The target is a bacterial type-4 uracil-DNA glycosylase, with the sequence: MVVTERARKIRSYLENLSIFEDEICLPPVPEPEPRELRVLHGSIDPLPVNLESFGKSISNCQKCPLGKTRTKFVFGDGNPEARIVFVGEAPGGEEDRTGIPFVGRAGKLLDEMLSEVGLTRQHVYICNTLKCRPPNNRDPEESEKAACRPYLRTQLSLISPDIIVCLGRHAASELLGTDEAMGRLRGRVFPYEGMQALVTYHPAYYLRNMTQRVHGESDFQQLRKLFDELPPR

The starting design is an 82-residue helical minibinder, with the sequence: MRLTEREFKRRLEEIKAAAKSKEQMAMRALNLIQAVDMSEQVADKAFRHIENFLHKPMSPDALIERIVILLKYNGVFLPEPQ

In silico complex, binder last:
């Protein structure tokens, strides 16, 4: 039975809330003794084959029409133990040809913005709401996002980041369920299922609107601050 | 103990349905996870999801989904019977 420092902390917190007074009304579920306090040394688990094996298991996906038109499935790329996950919109032409997210011009700008705050691709994980390129780089359809949504949710469960960065309105809409304009969303941090979601424009927007790059710089400085404030893992 | 994915999810769904608070759900989910055979690294990730559930906005359904997916893709569950 696994007893980690985190499990001890959780159990201690809950025991101090007198939670046991309500348990007599719960259904019959096996409950081990709350004092399971074992030292967790001596075990080394291989990192992180579970994310890779999941990606391989879905690489031939045909759950929406984009599976028929894509060249390559673009699962995601980066550190499978990352504390920060970037979520963009969809693969473009370069991503579709290579199978790697954010490798075109927008991806190069993303790399620059990361480096300006002392981060690299080795610190983060990068993916999109869609894993397949829409024809002619059109906007994602809601039915396509819905079909692909389980994959993003699985990636988030397996990576378990502290911070998600929504790159553009499609990522923000997908994760936060909001119709708010990007100008009102960017630079703000929202709760998302136990994580913190920071919203910024997609890097392609900054490429078309260079005067707006100061906002992207500010958003990435805020990302660095959130990252620096994270407790030890 | 070892469980199938279906049986583990069923137990979490029962815990959710019976819990009168997120704290009760968290304690029982913690107990269930500690009873299931898994590596320290996988268990700690599951406990992070429980910790987030206790202290941050997160639905019971999201918690169940996160834990089930985590255990599934880390080889924790027995194969389903045919």
């Amino acid at each position: 039975m696994v007893v980690t420092e985190r499990a001890r902390k959780i159990r201690s917190y809950l025991e101090n809330l007198s939670i046991f007074e309500d348990e007599i009304c719960l259904p019959p579920v096996p409950e081990p003794e709350p004092r399971e306090l074992r030292v967790l040394h001596g075990s080394i688990d291989p990192l992180p084959v579970n994310l890779e094996s999941f990606g391989k298991s879905i690489s031939n996906c045909q759950k929406c029409p984009l599976g028929k038109t894509r060249t390559k499935f673009v699962f995601g790329d980066g550190n499978p133990e990352a504390r920060i996950v970037f979520v963009g919109e969809a693969p473009g032409g370069e991503e579709d040809r290579t199978g790697i997210p954010f490798v075109g011009r927008a991806g190069k700008l993303l790399d620059e913005m990361l480096s300006e705050v002392g981060l690299t691709r080795q610190h983060v994980y990068i993916c999109n709401t869609l894993k397949c390129r829409p024809p002619n780089n059109r906007d994602p359809e809601e039915s396509e996002k819905a079909a692909c949504r389980p994959y993003l949710r699985t990636q988030l469960s397996l990576i378990s980041p502290d911070i998600i960065v929504c790159l553009g309105r499609h990522a923000a809409s997908e994760l936060l369920g909001t119709d708010e304009a990007m100008g009102r969303l960017r630079g703000r941090v929202f709760p998302y299922e136990g994580m913190q979601a920071l919203v910024t424009y997609h890097p392609a927007y900054y490429l078309r609107n260079m005067t707006q790059r100061v906002h992207g710089e500010s958003d990435f400085q805020q990302l660095r601050k959130l990252f620096d404030e994270l407790p030890p893992r | 103990m070892r469980l199938t994915e279906r049986e583990f999810k069923r137990r979490l769904e029962e815990i959710k349905a019976a819990a009168k608070s997120k704290e009760q759900m968290a304690m029982r989910a913690l107990n269930l996870i500690q009873a299931v055979d898994m590596s320290e690294q996988v268990a700690d990730k599951a406990f992070r999801h429980i910790e987030n559930f206790l202290h941050k906005p997160m639905s019971p359904d999201a918690l169940i989904e996160r834990i089930v997916i985590l255990l599934k893709y880390n080889g924790v569950f027995l194969p389903e019977p045919q």

The site spans two neighbouring patches of the target. One is an N-terminal helix bearing basic residues (Arg6, Lys9, Arg11) and hydrophobic ones (Ile10, Tyr13, Leu14); the other comprises the helix carrying Arg153, Ser157 and Leu158 and a loop at Glu193 and Gly194. The binder meets them with helices 2, 3 and 4 and the loop between the latter two. All structures and effects on binding described here are computed rather than measured, and may be mistaken. Each mutant is compared with its parent, the best design up to that point.

Judged against the starting design, Glu14→Gln + Tyr73→Asp + Asn74→Gln confers greatly diminished predicted binding. No reliable pose emerges, leaving only the old contacts as evidence. The binder's Glu14 has no persistent partner, Asn74 hydrogen-bonds to target Asn50, and Tyr73 lies against target Phe54, Thr154 and Leu158. A small carboxylate would suit that largely nonpolar surface poorly, although the substitutions cannot be separated.

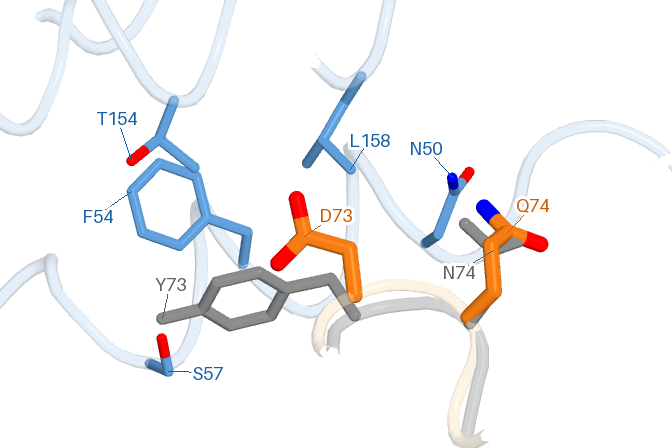
Tyr73→Asp + Asn74→Gln, overlaid on the parent's pose near target Asn50, Phe54 and Leu158, with old side chains gray, new ones orange and target residues blue. Here and below, any dashes link polar atoms that lie close in one sampled model; the text counts only contacts that most of the models share.

Met27→Glu + Ser39→Gly is predicted to be an improvement and becomes the parent. In helix 2, Met27 rests on target Arg11 and Leu14; as the pose shifts, Glu27 keeps Leu14 and reaches Leu26 and Pro27. The glutamate forms no salt bridge, so any benefit may come from how its side chain packs. Loop position 39 scarcely engages the target as either residue.

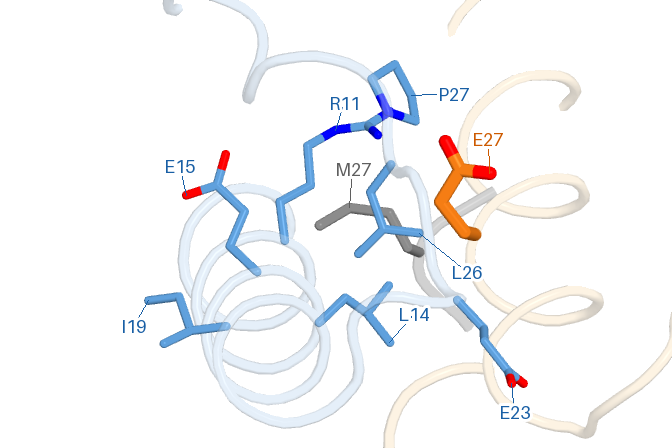
Met27→Glu among target Arg11, Leu14, Leu26 and Pro27.

According to the model, Glu27→Asp + Leu70→Met likely diminishes binding. The shorter Asp27 gains a salt bridge to target Arg11 but gives up Leu26 and Pro27. In helix 4, Met70 packs against target Leu158, which Leu70 only grazes, while the binder's Lys45 loses its hydrogen bond to that residue's backbone. The new contacts apparently fail to repay the losses.

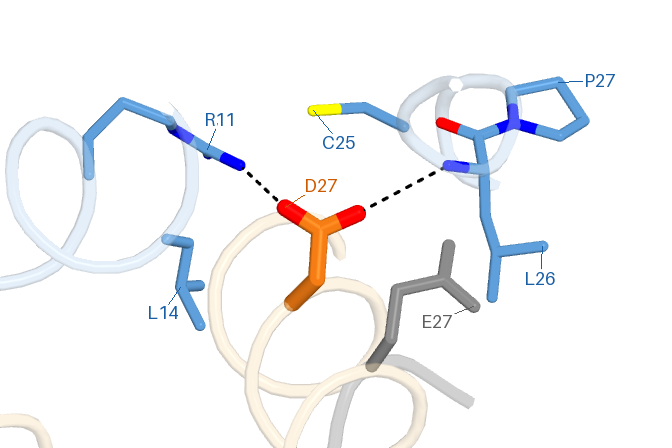
Glu27→Asp beside target Arg11, Leu14 and Leu26.

When Arg66→His is introduced, predicted affinity rises, and the substitution is carried forward. In helix 4, Arg66 forms a salt bridge with target Glu193 but also sits near the like charge of Arg153. His66 keeps a hydrogen bond to target Ser157 and bonds to the Glu193 backbone in a shifted pose. A compact, largely neutral ring plausibly preserves polar contact while relieving repulsion.

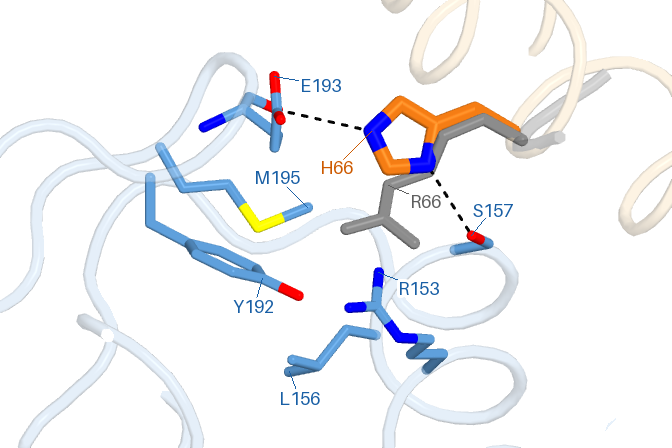
Arg66→His among target Arg153, Ser157 and Glu193.

For His66→Tyr, the computed verdict is an impaired binder. Tyrosine still hydrogen-bonds at target Ser157 and Glu193 and adds packing against Met195. Nearby, however, the binder's His49 loses its bond to the Ser157 backbone and its packing on Ser160, though it gains a hydrogen bond to the latter. The larger ring may disturb its neighbours, suggesting that size matters here as well as charge.

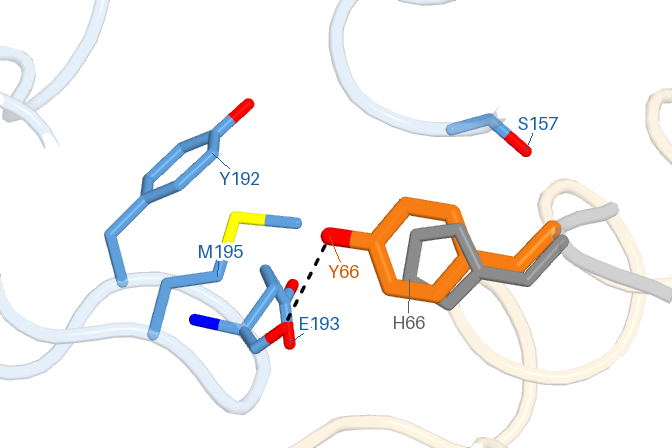
His66→Tyr beside target Ser157, Glu193 and Met195.

Relative to the parent, His55→Tyr confers no appreciable change in predicted binding and is not retained. Both side chains, at the end of helix 3, lie against target Tyr13. Although the pose shifts, either ring seems adequate for this contact.

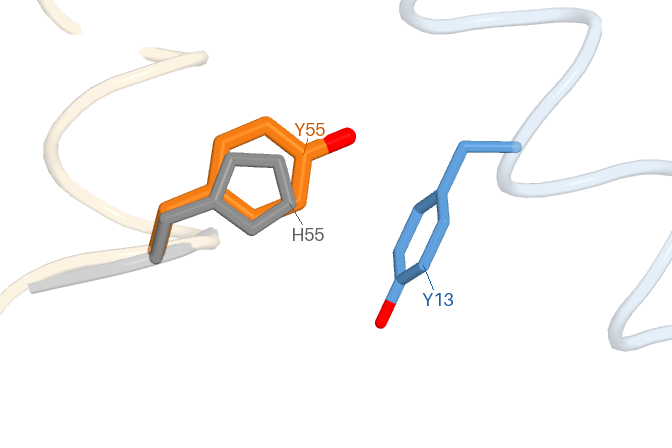
His55→Tyr next to target Tyr13.

Lys45→Arg + Glu65→Lys + Tyr73→Gln is likely a large setback, and the model cannot place the binder with confidence. In the parent, Lys45 and Glu65 form salt bridges with target Glu81 and Arg153, respectively. Arginine conserves the first charge, lysine reverses the second, and glutamine removes the ring from target Phe54, Thr154 and Leu158. The recurrence of a polar replacement at 73 casts suspicion on it without isolating it.

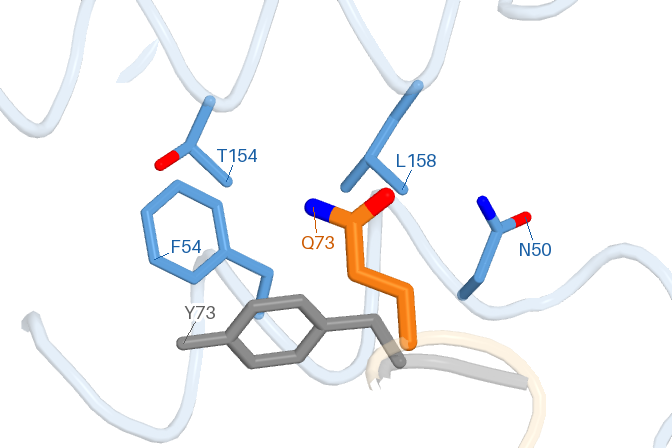
Tyr73→Gln, overlaid on the parent's pose near target Phe54, Thr154 and Leu158.

The model indicates that Arg48→Gln + Pro57→Tyr greatly diminishes binding. Despite their shared charge, Arg48 of helix 3 packs against target Arg6 and Arg233, and it also hydrogen-bonds to Ser160; Gln48 retains only Arg6. Tyr57 preserves the proline's contacts with target Pro191 and Gly194. Shorter reach at 48 or lost loop rigidity at 57 could be responsible.

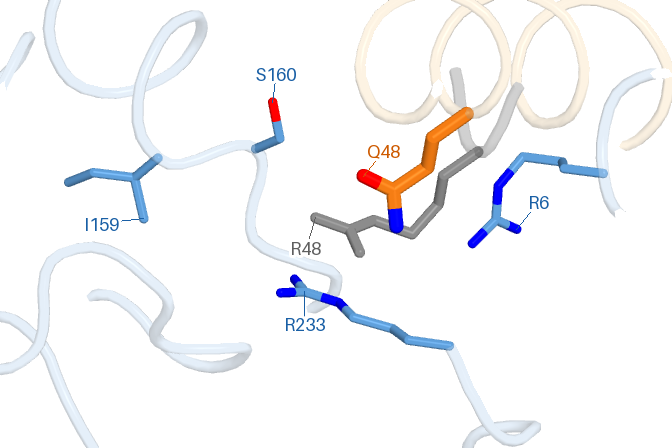
Arg48→Gln among target Arg6, Ser160 and Arg233.

With Arg28→Met + Phe47→Glu + Lys56→Arg in the binder, predicted affinity rises, and all three pass into the new parent. In helix 3, Glu47 keeps the phenylalanine's packing on target Thr4, Arg6 and Ala7 and adds a hydrogen bond to Thr4. An acid is a reasonable partner for the start of a helix, where the dipole is positive. In the loop, Arg56 keeps the salt bridge to target Asp162 and gains a bond to the Gly194 backbone, while Met28 relinquishes target Leu26. The pose also shifts, and the credit cannot be apportioned.

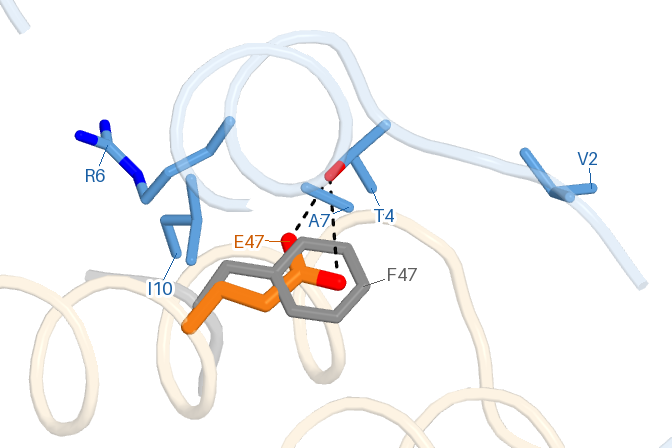
Phe47→Glu beside target Thr4, Arg6 and Ala7.

The computed verdict on Gln24→Asn + Glu51→Asp is an equivalent binder, so the parent stands. Position 24 loses only a glancing contact with target Ile24. In helix 3, Asp51 gives up the salt bridge to target Lys9 but keeps the one to Arg6 and the packing on Ile10, suggesting that the Lys9 pairing is dispensable.

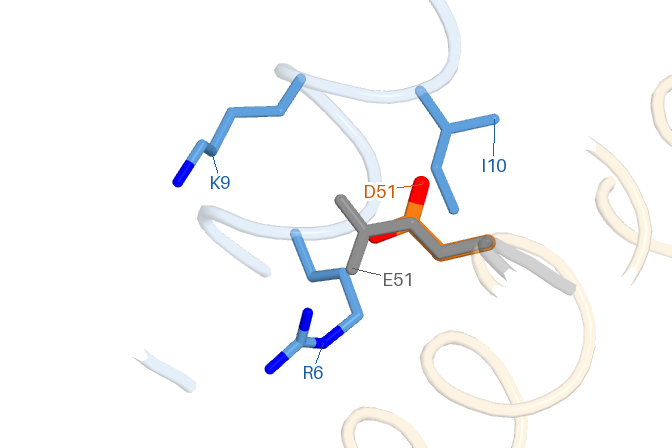
Glu51→Asp near target Arg6, Lys9 and Ile10.

Compared with the parent, Glu47→Asp + Ile50→Val + Arg56→Phe confers much weaker predicted binding, in a shifted pose. Asp47 still hydrogen-bonds to target Thr4 but no longer packs against it, and Val50 meets Ile10 with a smaller side chain. Phe56 touches target Gly194 and Gln196 but forfeits the Asp162 salt bridge and the backbone hydrogen bond. Thinner packing and lost polar contacts may both contribute.

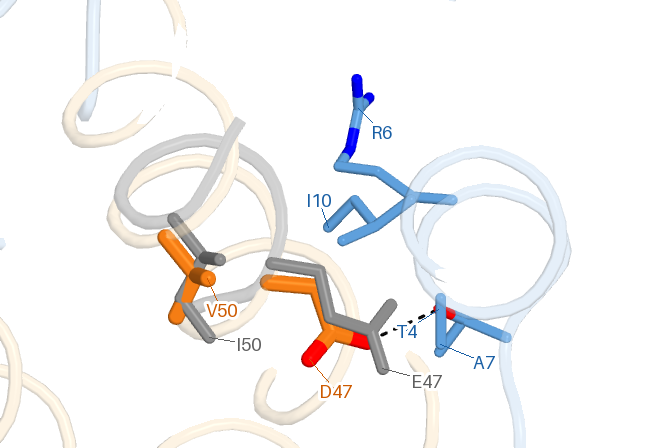
Glu47→Asp + Ile50→Val against target Thr4, Arg6, Ala7 and Ile10.

Arg48→Thr + Leu70→Tyr is expected to be a severe setback. Thr48 hydrogen-bonds to target Arg6 but loses the packing against Arg6 and Arg233, and its β-branching is ill suited to a helix. Tyr70 contacts target Leu158 as leucine does, yet the binder's Lys45 loses its bond to that backbone, as it does in the Met70 mutant. Shortening at 48 and crowding at 70 are both plausible causes.

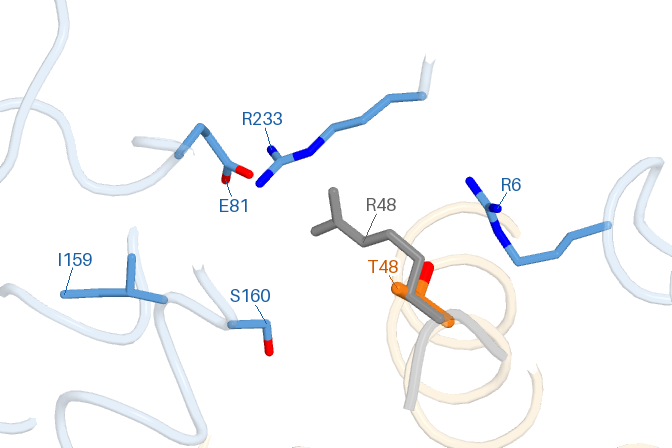
Arg48→Thr near target Arg6, Ser160 and Arg233.

By the model's account, Gly39→Ser likely has no effect on binding, and glycine stays. Neither residue holds a lasting contact with the target. This reversion suggests that the earlier gain owed more to Met27→Glu, although the background has since changed. The binder's Arg56 also loses its salt bridge to target Asp162, at no evident cost.

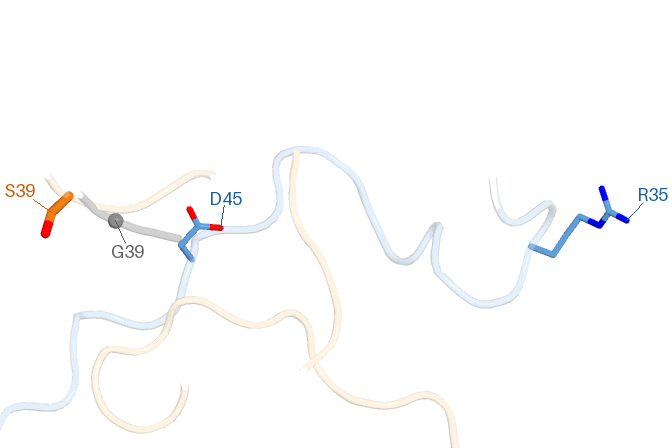
Gly39→Ser with target Arg35 and Asp45.

On introducing Glu23→Phe + Glu27→Gln + Tyr73→Ile, predicted affinity falls sharply. Phe23 keeps the glutamate's contacts with target Leu14 and Leu17, whereas Gln27 loses Leu26. Ile73 still meets target Thr154 and Leu158 but no longer reaches Phe54. If position 73 is to blame, hydrophobicity alone is insufficient, and the ring's reach matters.

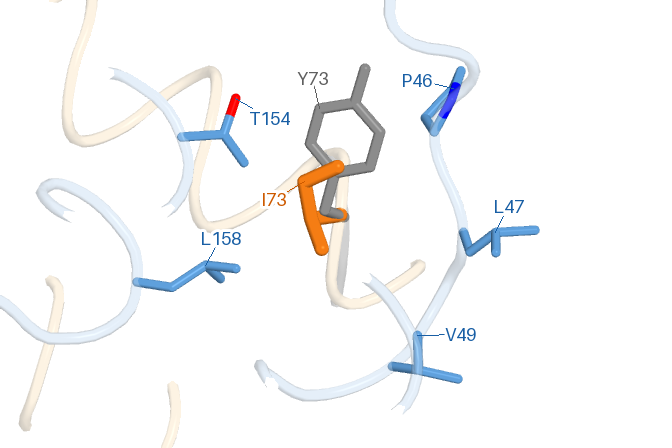
Tyr73→Ile near target Pro46, Thr154 and Leu158, with the old binder overlaid on the new pose.

For Glu47→Pro + Arg48→His + Arg56→Ala, the prediction is a greatly impaired binder with no dependable pose. The substitutions remove side chains that engage target Thr4, Arg6, Arg233 and Asp162 in the parent. Proline also lacks the amide hydrogen needed within helix 3, so the fold itself may suffer.

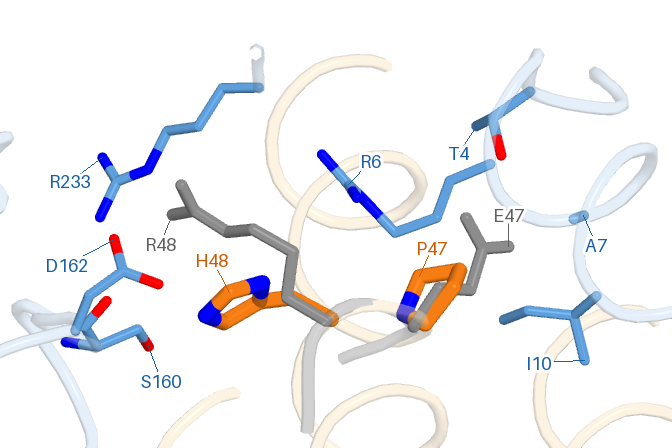
Glu47→Pro + Arg48→His, overlaid on the parent's pose near target Thr4, Arg6 and Arg233.

Measured against the parent's prediction, Glu65→Lys confers essentially no change in binding and is set aside. The helix 4 residue exchanges a salt bridge with target Arg153 for one with Glu193, while remaining near Arg153. With both charges available, either sign seems to find a partner. This reversal alone is therefore unlikely to explain the collapse of the Lys45→Arg + Glu65→Lys + Tyr73→Gln mutant.

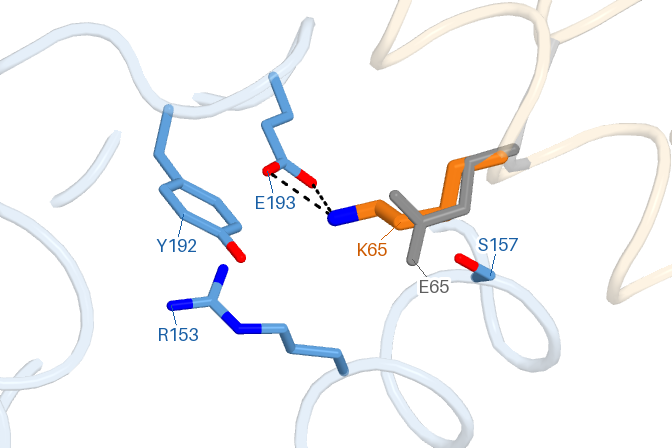
Glu65→Lys near target Arg153 and Glu193.

Ala43→Ser + Arg48→Met + His49→Trp is likely neutral and leaves the parent in place. Position 43 only brushes target Thr4, before and after. Met48 preserves the packing on target Arg6 and Arg233 without the repulsion, and Trp49 keeps the hydrogen bonds at Ser157 and Ser160 while reaching Met195. Since the mutants with glutamine, threonine or histidine at 48 all fare badly, a long, flexible side chain may matter more than charge, though none of these substitutions is tested alone.

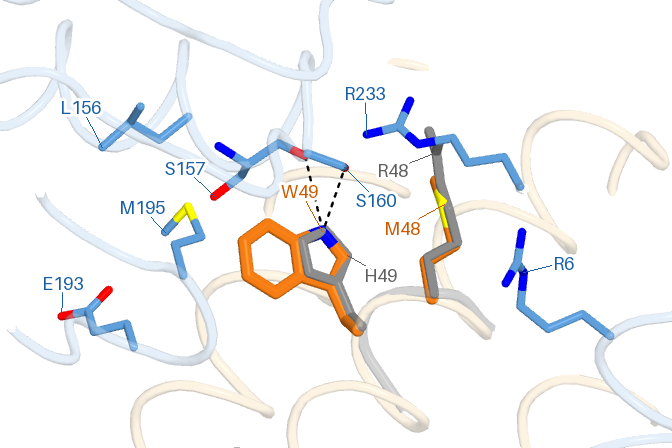
Arg48→Met + His49→Trp among target Arg6, Ser157, Ser160, Met195 and Arg233.

The best design overall carries Met27→Glu + Arg28→Met + Ser39→Gly + Phe47→Glu + Lys56→Arg + Arg66→His. It has a confidently modelled interface and is predicted to bind far better than the starting design. Its sequence is: MRLTEREFKRRLEEIKAAAKSKEQMAEMALNLIQAVDMGEQVADKAERHIENFLHRPMSPDALIEHIVILLKYNGVFLPEPQ

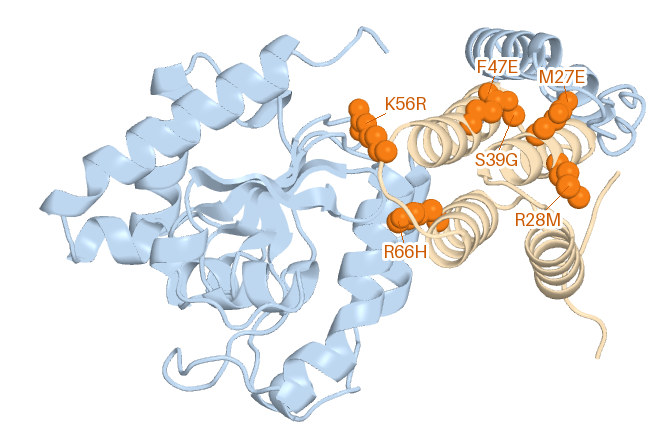
The final complex, with the target pale blue, the binder pale orange and side chains that differ from the start as orange spheres.

Against the target's N-terminal patch, the predictions favor glutamate at binder position 27 to pack on Leu14 and Leu26, glutamate at 47 to cover and hydrogen-bond Thr4, and an acid at 51 opposite Arg6. The binder's Leu30, Ile50 and Leu54 supply the hydrophobic contact around target Ile10 and Leu14, and position 48 appears to need a long side chain against target Arg6 and Arg233. On the other patch, they favor arginine at binder position 56 beside target Asp162 and Gly194, histidine at 66 between Ser157 and Glu193, leucine at 70, and tyrosine at 73 across Phe54, Thr154 and Leu158. Of these preferences, only histidine at 66 is established by single substitutions. Binder positions 39, 55 and 65 tolerate the alternatives tried. The predictions argue against shortening the side chains at 27, 47 and 48, placing proline within helix 3, enlarging 66 or 70, and removing the ring at 73.